The target was a metal-sensing transcriptional repressor from Actinomycetota.

Target sequence: MVTAPPPPRSRSPVKFPDDVSDDVRLRLRRLEGQIRGLQRMLDEGQDCESIVTQLAAAKAALDRVGYRLVAAGMRHCARLEPDAPADDETGLDVEDLEKLFLKLS

Starting minibinder sequence: GPSPREELLALARRLLRLVFPPDATDEEVDRVLKHIVRVAEKAAEAAKKVKPPPGEEEDDEIFFIALLRAARRIRRRRAA

Backbone model:
């Protein structure tokens, strides 16, 4: 049996700026309420169209969180010079951004 | 050096190319990118009519939504 590939190299933690993180936390708190609302609609026996409509809204809200995160990463990386080291505040580089983009695409 | 807008577009092109076939030409990728820019500009203009002028943060979000939607369409077509 061929040996397993080596584990990926450890990297410094990647962080988003505080204002981005705060906005995302607020959006996620609102999404949490939307999910609880969905649970109540199921418990109340609301019709399928109403439930699927609210599910679609919750899905769209979560998608927008992802958009906010990667858009912030794109703006950040647009200020970096080619081959420059990751910014000290965030630790984010272009390769990190590429991985995030592929996860959302 | 390049302007912040030029740097953003270069990153967008780099990201967009990740979902194209490896042999796609620069012209094919640039054509899609130009379309994405036009879509995002129209959406940003429409957003101004609904609320106070959007800031740079909202314009970035609008642009990324257009970029991601185009990337998803390309991936779906390649999977078909």
């Amino acid at each position: 049996m061929v040996t397993a590939p080596p584990p990926p190299r450890s990297r410094s933690p990647v962080k988003f700026p505080d204002d981005v993180s705060d906005d995302v936390r607020l959006r996620l708190r609102r999404l949490e309420g939307q999910i609880r609302g969905l649970q109540r609609m199921l418990d109340e026996g609301q019709d399928c169209e109403s439930i699927v409509t609210q599910l679609a809204a919750a899905k769209a809200a979560l998608d927008r969180v992802g958009y906010r995160l990667v858009a912030a990463g794109m703006r950040h990386c647009a200020r970096l010079e080619p081959d420059a080291p990751a910014d000290d505040e965030t630790g984010l580089d272009v390769e990190d951004l590429e991985k995030l983009f592929l996860k959302l695409s | 050096g390049p302007s912040p807008r030029e740097e953003l577009l270069a990153l967008a092109r780099r990201l967009l190319r990740l979902v194209f076939p490896p042999d796609a030409t620069d012209e094919e990728v640039d054509r899609v990118l130009k379309h994405i820019v036009r879509v995002a500009e129209k959406a940003a203009e429409a957003a101004k009519k609904v609320k106070p002028p959007p800031g740079e943060e909202e314009d970035d979000e609008i642009f990324f939504i257009a970029l991601l939607r185009a990337a998803r369409r390309i991936r779906r077509r390649r999977a078909a």

All structures and binding effects described here were predicted by computation, and none was measured.

Design 1 introduced R5E, E7G and R72Q, which together were predicted to be strongly advantageous. In binder helix 1, R5 had made no stable contact, whereas E5 formed a salt bridge with target R75. G7 gave up most of the packing of E7 against target A78. In helix 3, Q72 lost the arginine's hydrogen bond to target Y67 but still bonded to the L104 backbone and rested against S105. Placing an acid beside a target arginine plausibly helped, although no edit was tested alone. This design became the incumbent.

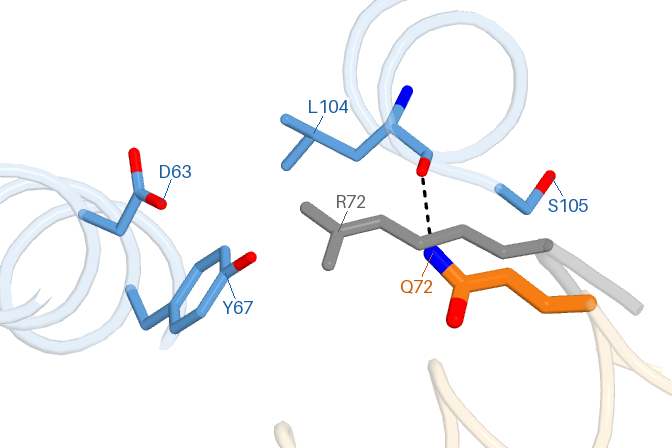
Binder edit R72Q near target Y67, L104 and S105, with the old side chain gray, the new one orange and target residues blue. Only one of the repeated predictions is pictured each time, with dashes for its possible hydrogen bonds; only those that persist from model to model count as bonds in the text.

Design 2 carried L15T and E56D and was predicted to be severely damaging. No reliable complex emerged, and the incumbent was kept. In helix 1, L15 had lain against the target's M74, L97, E98 and F101, a largely nonpolar surface that a smaller, polar threonine would probably cover poorly. In helix 3, the shorter aspartate may also have strained the salt bridge that E56 made with target R75.

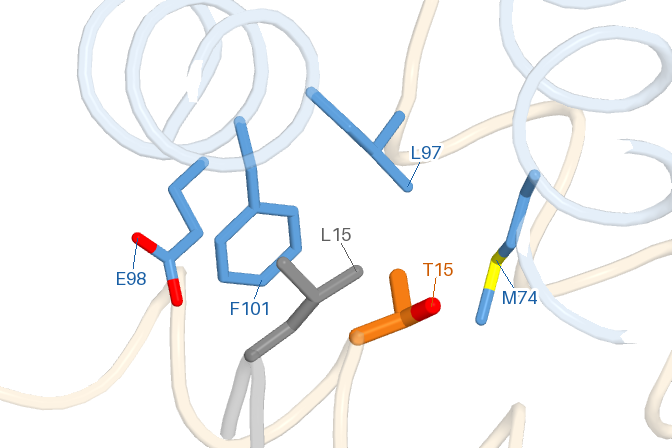
L15T, overlaid on the incumbent's pose, with target M74, L97, E98 and F101.

In design 3, the binder edits P4E, L8M, E56Q and R75K were predicted to be advantageous. P4 in helix 1 had only grazed the target, but E4 formed salt bridges with target R75 and R79. M8 retained the leucine's contacts with target M74 and A78 and also reached R75. Q56 exchanged a salt bridge for hydrogen bonds to target R75 and R79. Binder K75 in helix 3 lost a hydrogen bond to the target L102 backbone but stayed bonded to S105, and binder F64 gained contact with target M74. Fuller engagement of the two target arginines may explain the gain. All four edits passed into the new incumbent.

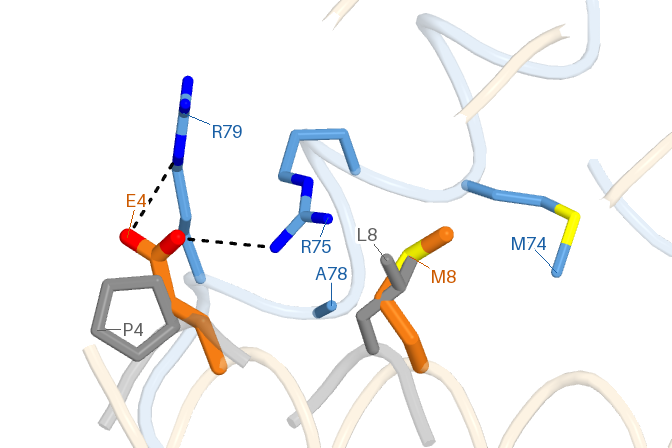
L8M and P4E with target M74, R75, A78 and R79.

Design 4 paired M8Q with F63H, a combination predicted to be highly damaging. It gave no dependable binding pose and was discarded. M8 had sat against target M74, R75 and A78, while F63 in helix 3 only brushed M74. Both replacements were more polar, so they may have weakened the nonpolar cover over M74 or the packing between the binder's own helices.

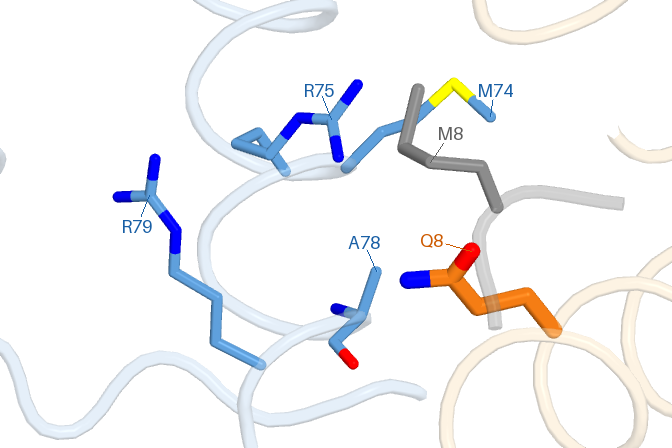
M8Q, overlaid on the incumbent's pose, with target M74, R75, A78 and R79.

For design 5, E4V, E61Q and F63Y were predicted to be damaging. V4 still touched target R75 and R79 but could not form salt bridges. Q61 in helix 3 likewise stayed against target R68 while losing the salt bridges to R27 and R64. Y63 made firmer contact with target M74, but binder Q56 lost its hydrogen bonds and F64 lost contact with target A71. Removing two acids from a basic surface was the likeliest cause, and the incumbent stood.

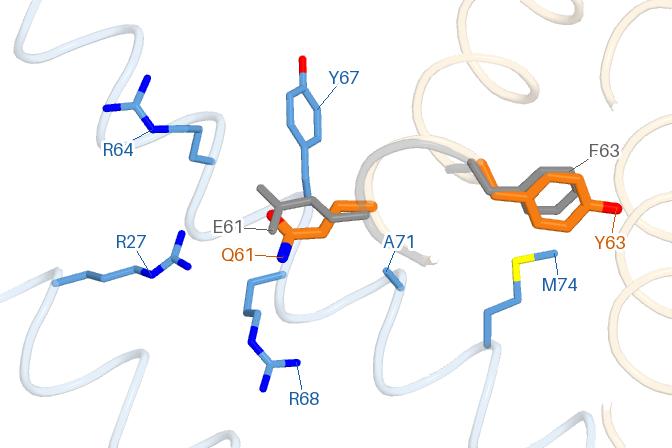
E61Q and F63Y with target R27, R64, R68 and M74.

Design 6, with A12Y, F64K and I65W, was predicted to be severely damaging and was dropped. No credible pose was obtained. Binder F64 had occupied a hydrophobic patch formed by target Y67, V70, A71, M74, F101 and L104, where lysine would probably bury an unpaired charge. The other edits added considerable bulk at A12 in helix 1, which skimmed target M74, and at I65 in helix 3, which leaned on target Y67. Crowding could therefore have contributed.

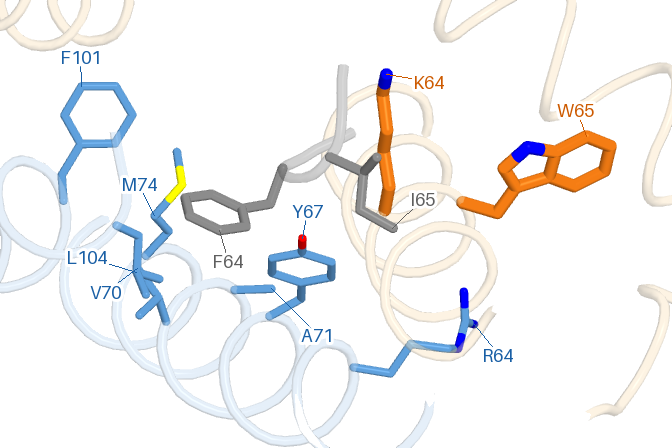
F64K and I65W, overlaid on the incumbent's pose, with target Y67, V70, A71, M74, F101 and L104.

The edits in design 7 were L11H, F64Y and K75Y, and they were predicted to be very damaging. The complex could not be modelled reliably, so none was retained. L11 in helix 1 had nestled among target M74, C77, A78, V94 and L97. Histidine there and a tyrosine hydroxyl at position 64 would each bring polar atoms into a hydrophobic site. Tyrosine at binder position 75 may also have disturbed the hydrogen bond to the target S105 backbone.

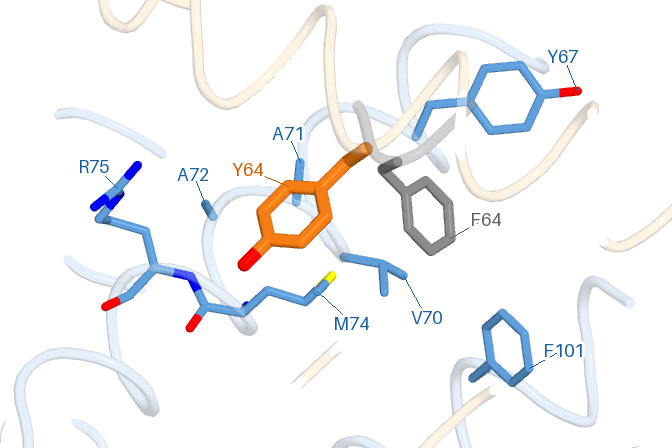
F64Y, overlaid on the incumbent's pose, with target Y67, V70, A71, M74 and F101.

Design 8 combined E4D, A46R and I65V, which were predicted to be tolerated, with no clear change. The shorter D4 kept the salt bridge to target R79 but lost the one to R75. V65 rested on target Y67 as isoleucine had, and position 46 in helix 2 made no lasting target contact with either residue. Preserving the charge at position 4 and the branched, nonpolar character at 65 appeared sufficient. The incumbent remained in place.

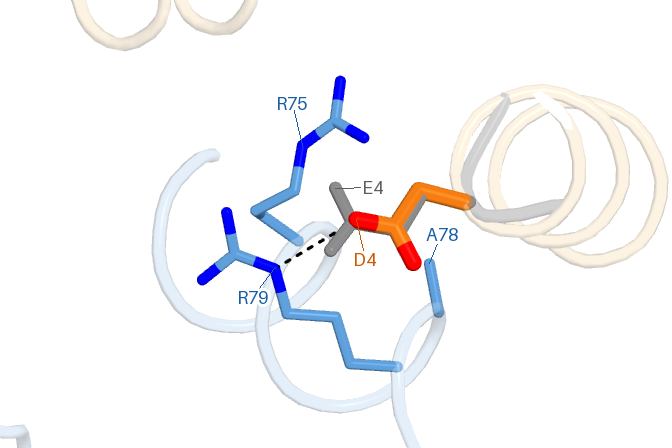
E4D with target R75, A78 and R79.

In design 9, E5G, L15V, E57K and E61K were predicted to be strongly damaging. With no trustworthy pose, the design was rejected. The replaced glutamates had all paired with target arginines: E5 with R75, E57 in helix 3 with R68, and E61 with R27 and R64. Glycine removed one negative charge and the lysines reversed the others, probably turning attraction into repulsion. Valine also shortened the side chain lying against target M74 and F101.

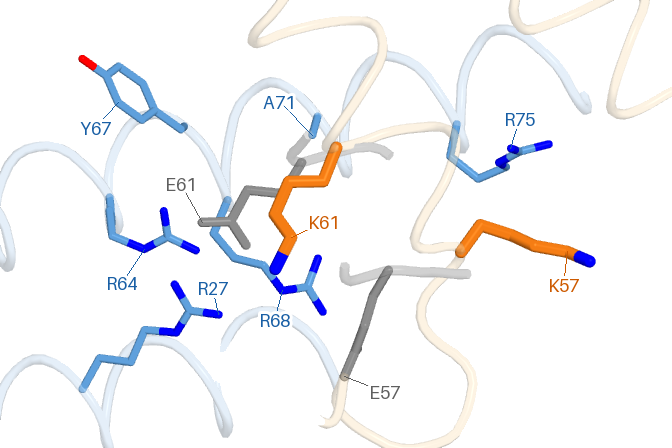
E61K and E57K, overlaid on the incumbent's pose, with target R27, R64 and R68.

Design 10 contained L15S, E57D, F63Y and K75S and was predicted to be severely damaging. Its binding pose was uncertain, and the incumbent was unchanged. Serine at position 15 would leave target M74 and F101 less covered. D57 and binder S75 were also shorter than the residues that had reached target R68 and S105, respectively, while Y63 added a hydroxyl near target M74. The result fitted a need for leucine's bulk at position 15, although threonine, valine and serine each came with other edits.

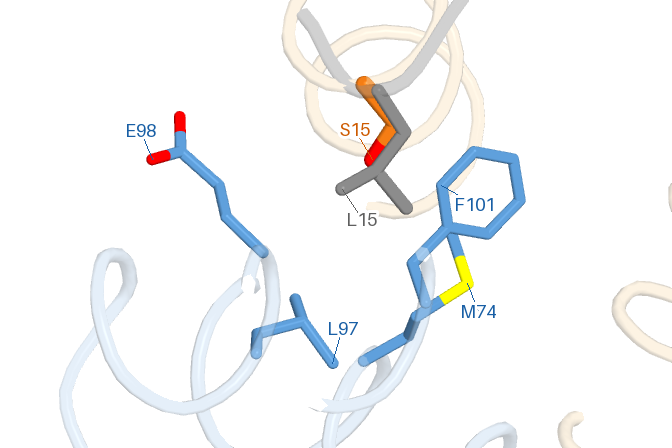
L15S, overlaid on the incumbent's pose, with target M74, L97, E98 and F101.

Design 11 made the adjacent helix 3 edits E57G and E58D, and these were predicted to be advantageous. G57 lost the salt bridge and most of the contact with target R68. E58 had had no consistent partner, and D58 lay near the like charge of target D23. Binder Q56 also lost its hydrogen bonds, and F64 its contact with target M74. These contacts did not explain the improvement, though they suggested that the salt bridge at position 57 was dispensable. This design became the incumbent.

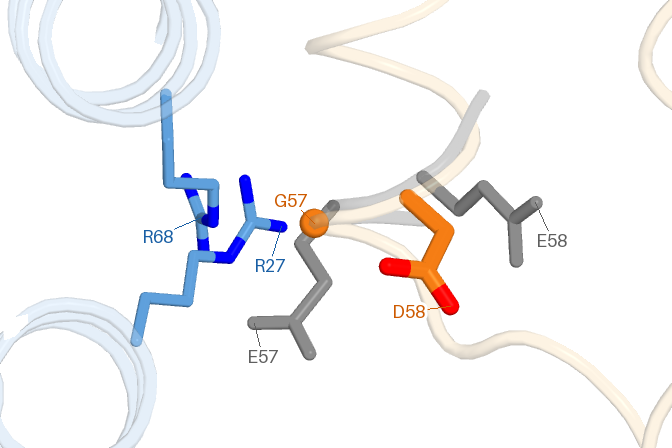
E57G and E58D with target R27 and R68.

For design 12, I36V and I65V were predicted to be tolerated, leaving the result essentially level. Position 36 in helix 2 stayed clear of the target, and V65 again preserved contact with target Y67. The extra carbon of isoleucine seemed to add little at either site. Neither edit was carried forward.

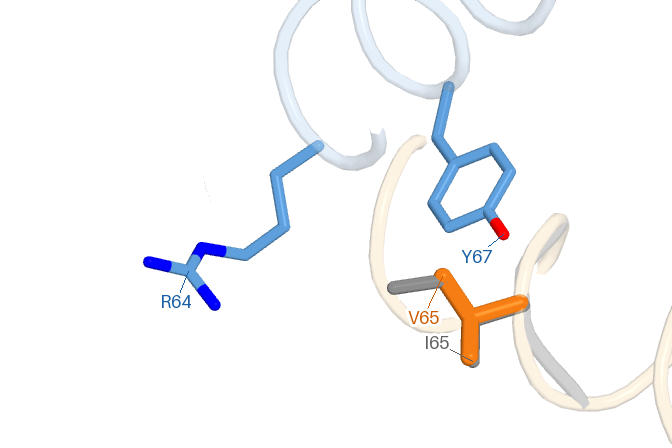
I65V with target R64 and Y67.

Design 13 introduced G1S, L9K and R69K, which were predicted to be neutral. These residues lay at the binder's N-terminus, in helix 1 and in helix 3, respectively. None engaged the target consistently before or after editing, which probably explained the lack of effect. The incumbent was retained.

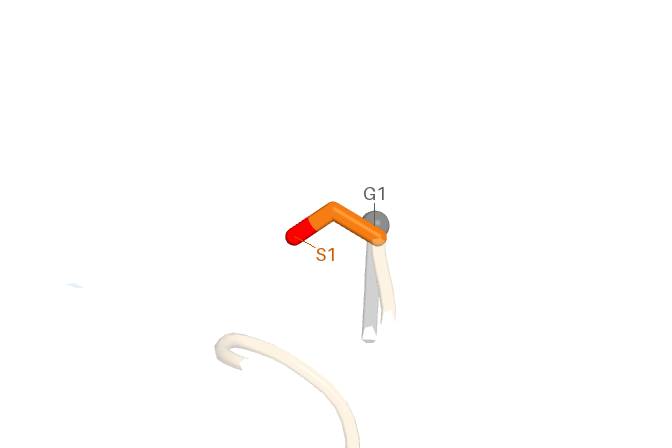
G1S, with no target residue near enough to be drawn.

In design 14, A12V, E61K and L68I were predicted to be highly damaging. No convincing complex formed, and the edits were set aside. K61 again put a positive charge where glutamate had paired with target R27 and R64. L68 in helix 3 had fitted against target Y67, F101, L104 and S105, and the different branching of isoleucine may have spoiled that fit. V12 added bulk beside target M74. Their separate effects could not be resolved.

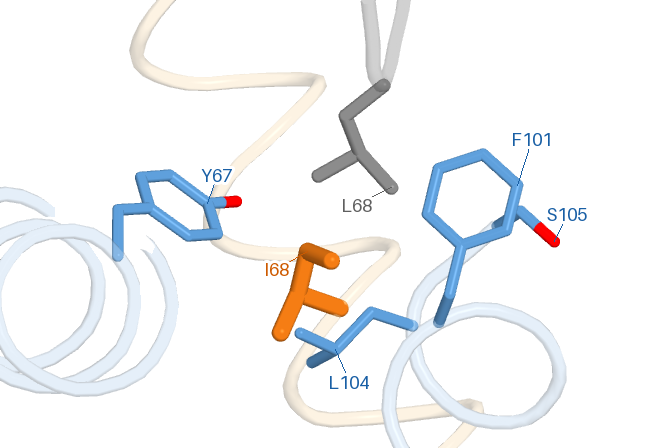
L68I, overlaid on the incumbent's pose, with target Y67, F101, L104 and S105.

Design 15 joined A24S to A46R, and both together were predicted to be tolerated without appreciable gain or loss. Neither the loop position 24 nor position 46 in helix 2 held a target contact in either design, so the added hydroxyl and charge presumably left the interface undisturbed. The incumbent stayed.

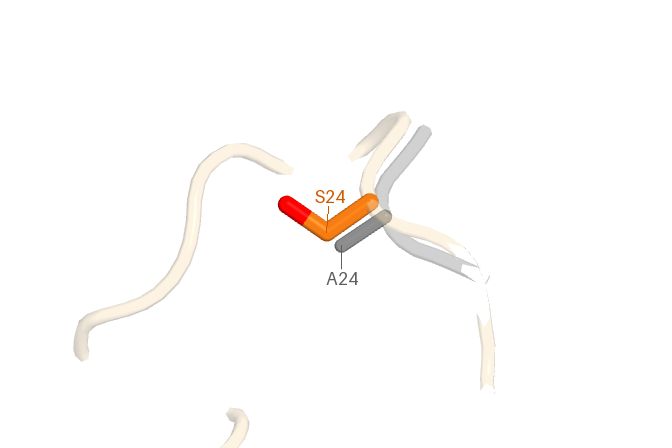
A24S, with no target residue within drawing range.

Design 16 carried E4D, L11K, R14F and L68A, a set predicted to be severely damaging. It yielded no reliable pose and was not adopted. K11 would place a charge in the hydrophobic site around target M74, V94 and L97. In helix 1, R14 had lain against target V94 and paired with E98, a salt bridge that phenylalanine could not make. A68 removed most of the side chain that had met target Y67, F101 and L104. E4D had been tolerated in design 8, making the other edits likelier causes.

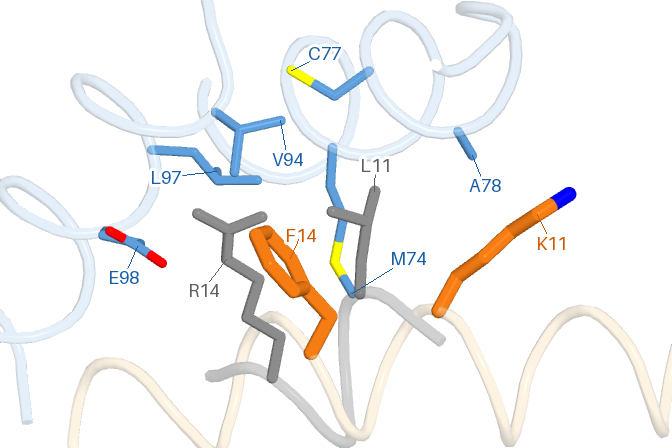
L11K and R14F, overlaid on the incumbent's pose, with target M74, C77, A78, V94, L97 and E98.

Design 11 was the best overall and was predicted to be far better than the starting binder, with a confidently modelled interface. It carried the binder edits P4E, R5E, E7G, L8M, E56Q, E57G, E58D, R72Q and R75K.

Final sequence: GPSEEEGMLALARRLLRLVFPPDATDEEVDRVLKHIVRVAEKAAEAAKKVKPPPGQGDDDEIFFIALLRAAQRIKRRRAA

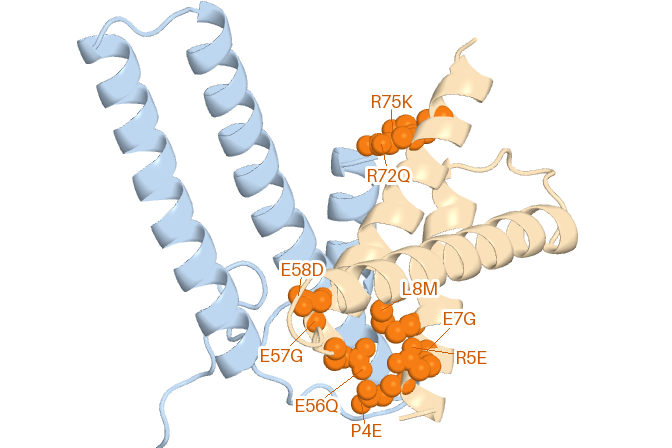
The final complex, with the target pale blue, the binder pale orange and side chains that differ from the start shown as orange spheres.

The predictions favored a hydrophobic center on binder helices 1 and 3, covering the target surface around Y67, M74, L97, F101 and L104. It comprised methionine or leucine at position 8, leucine at 11, 15, 18, 67 and 68, phenylalanine at 64, and isoleucine or valine at 65. Around it they favored acids facing the target's arginines: glutamate or aspartate at 4 for R79, E5 and D60 for R75, and E61 for R27 and R64. Binder R14 complemented target E98, while Q72 and K75 donated hydrogen bonds to the backbone at the target's C-terminus. The tested positions away from the interface accepted substitution, and position 57 did not need its acid.

The predictions argued against polar, charged or smaller residues at binder positions 8, 11, 15, 64 and 68, added bulk at 12, and removal or reversal of the charge at 4 and 61. Because every design combined edits, these preferences were inferred from patterns across designs and were not established for any single position.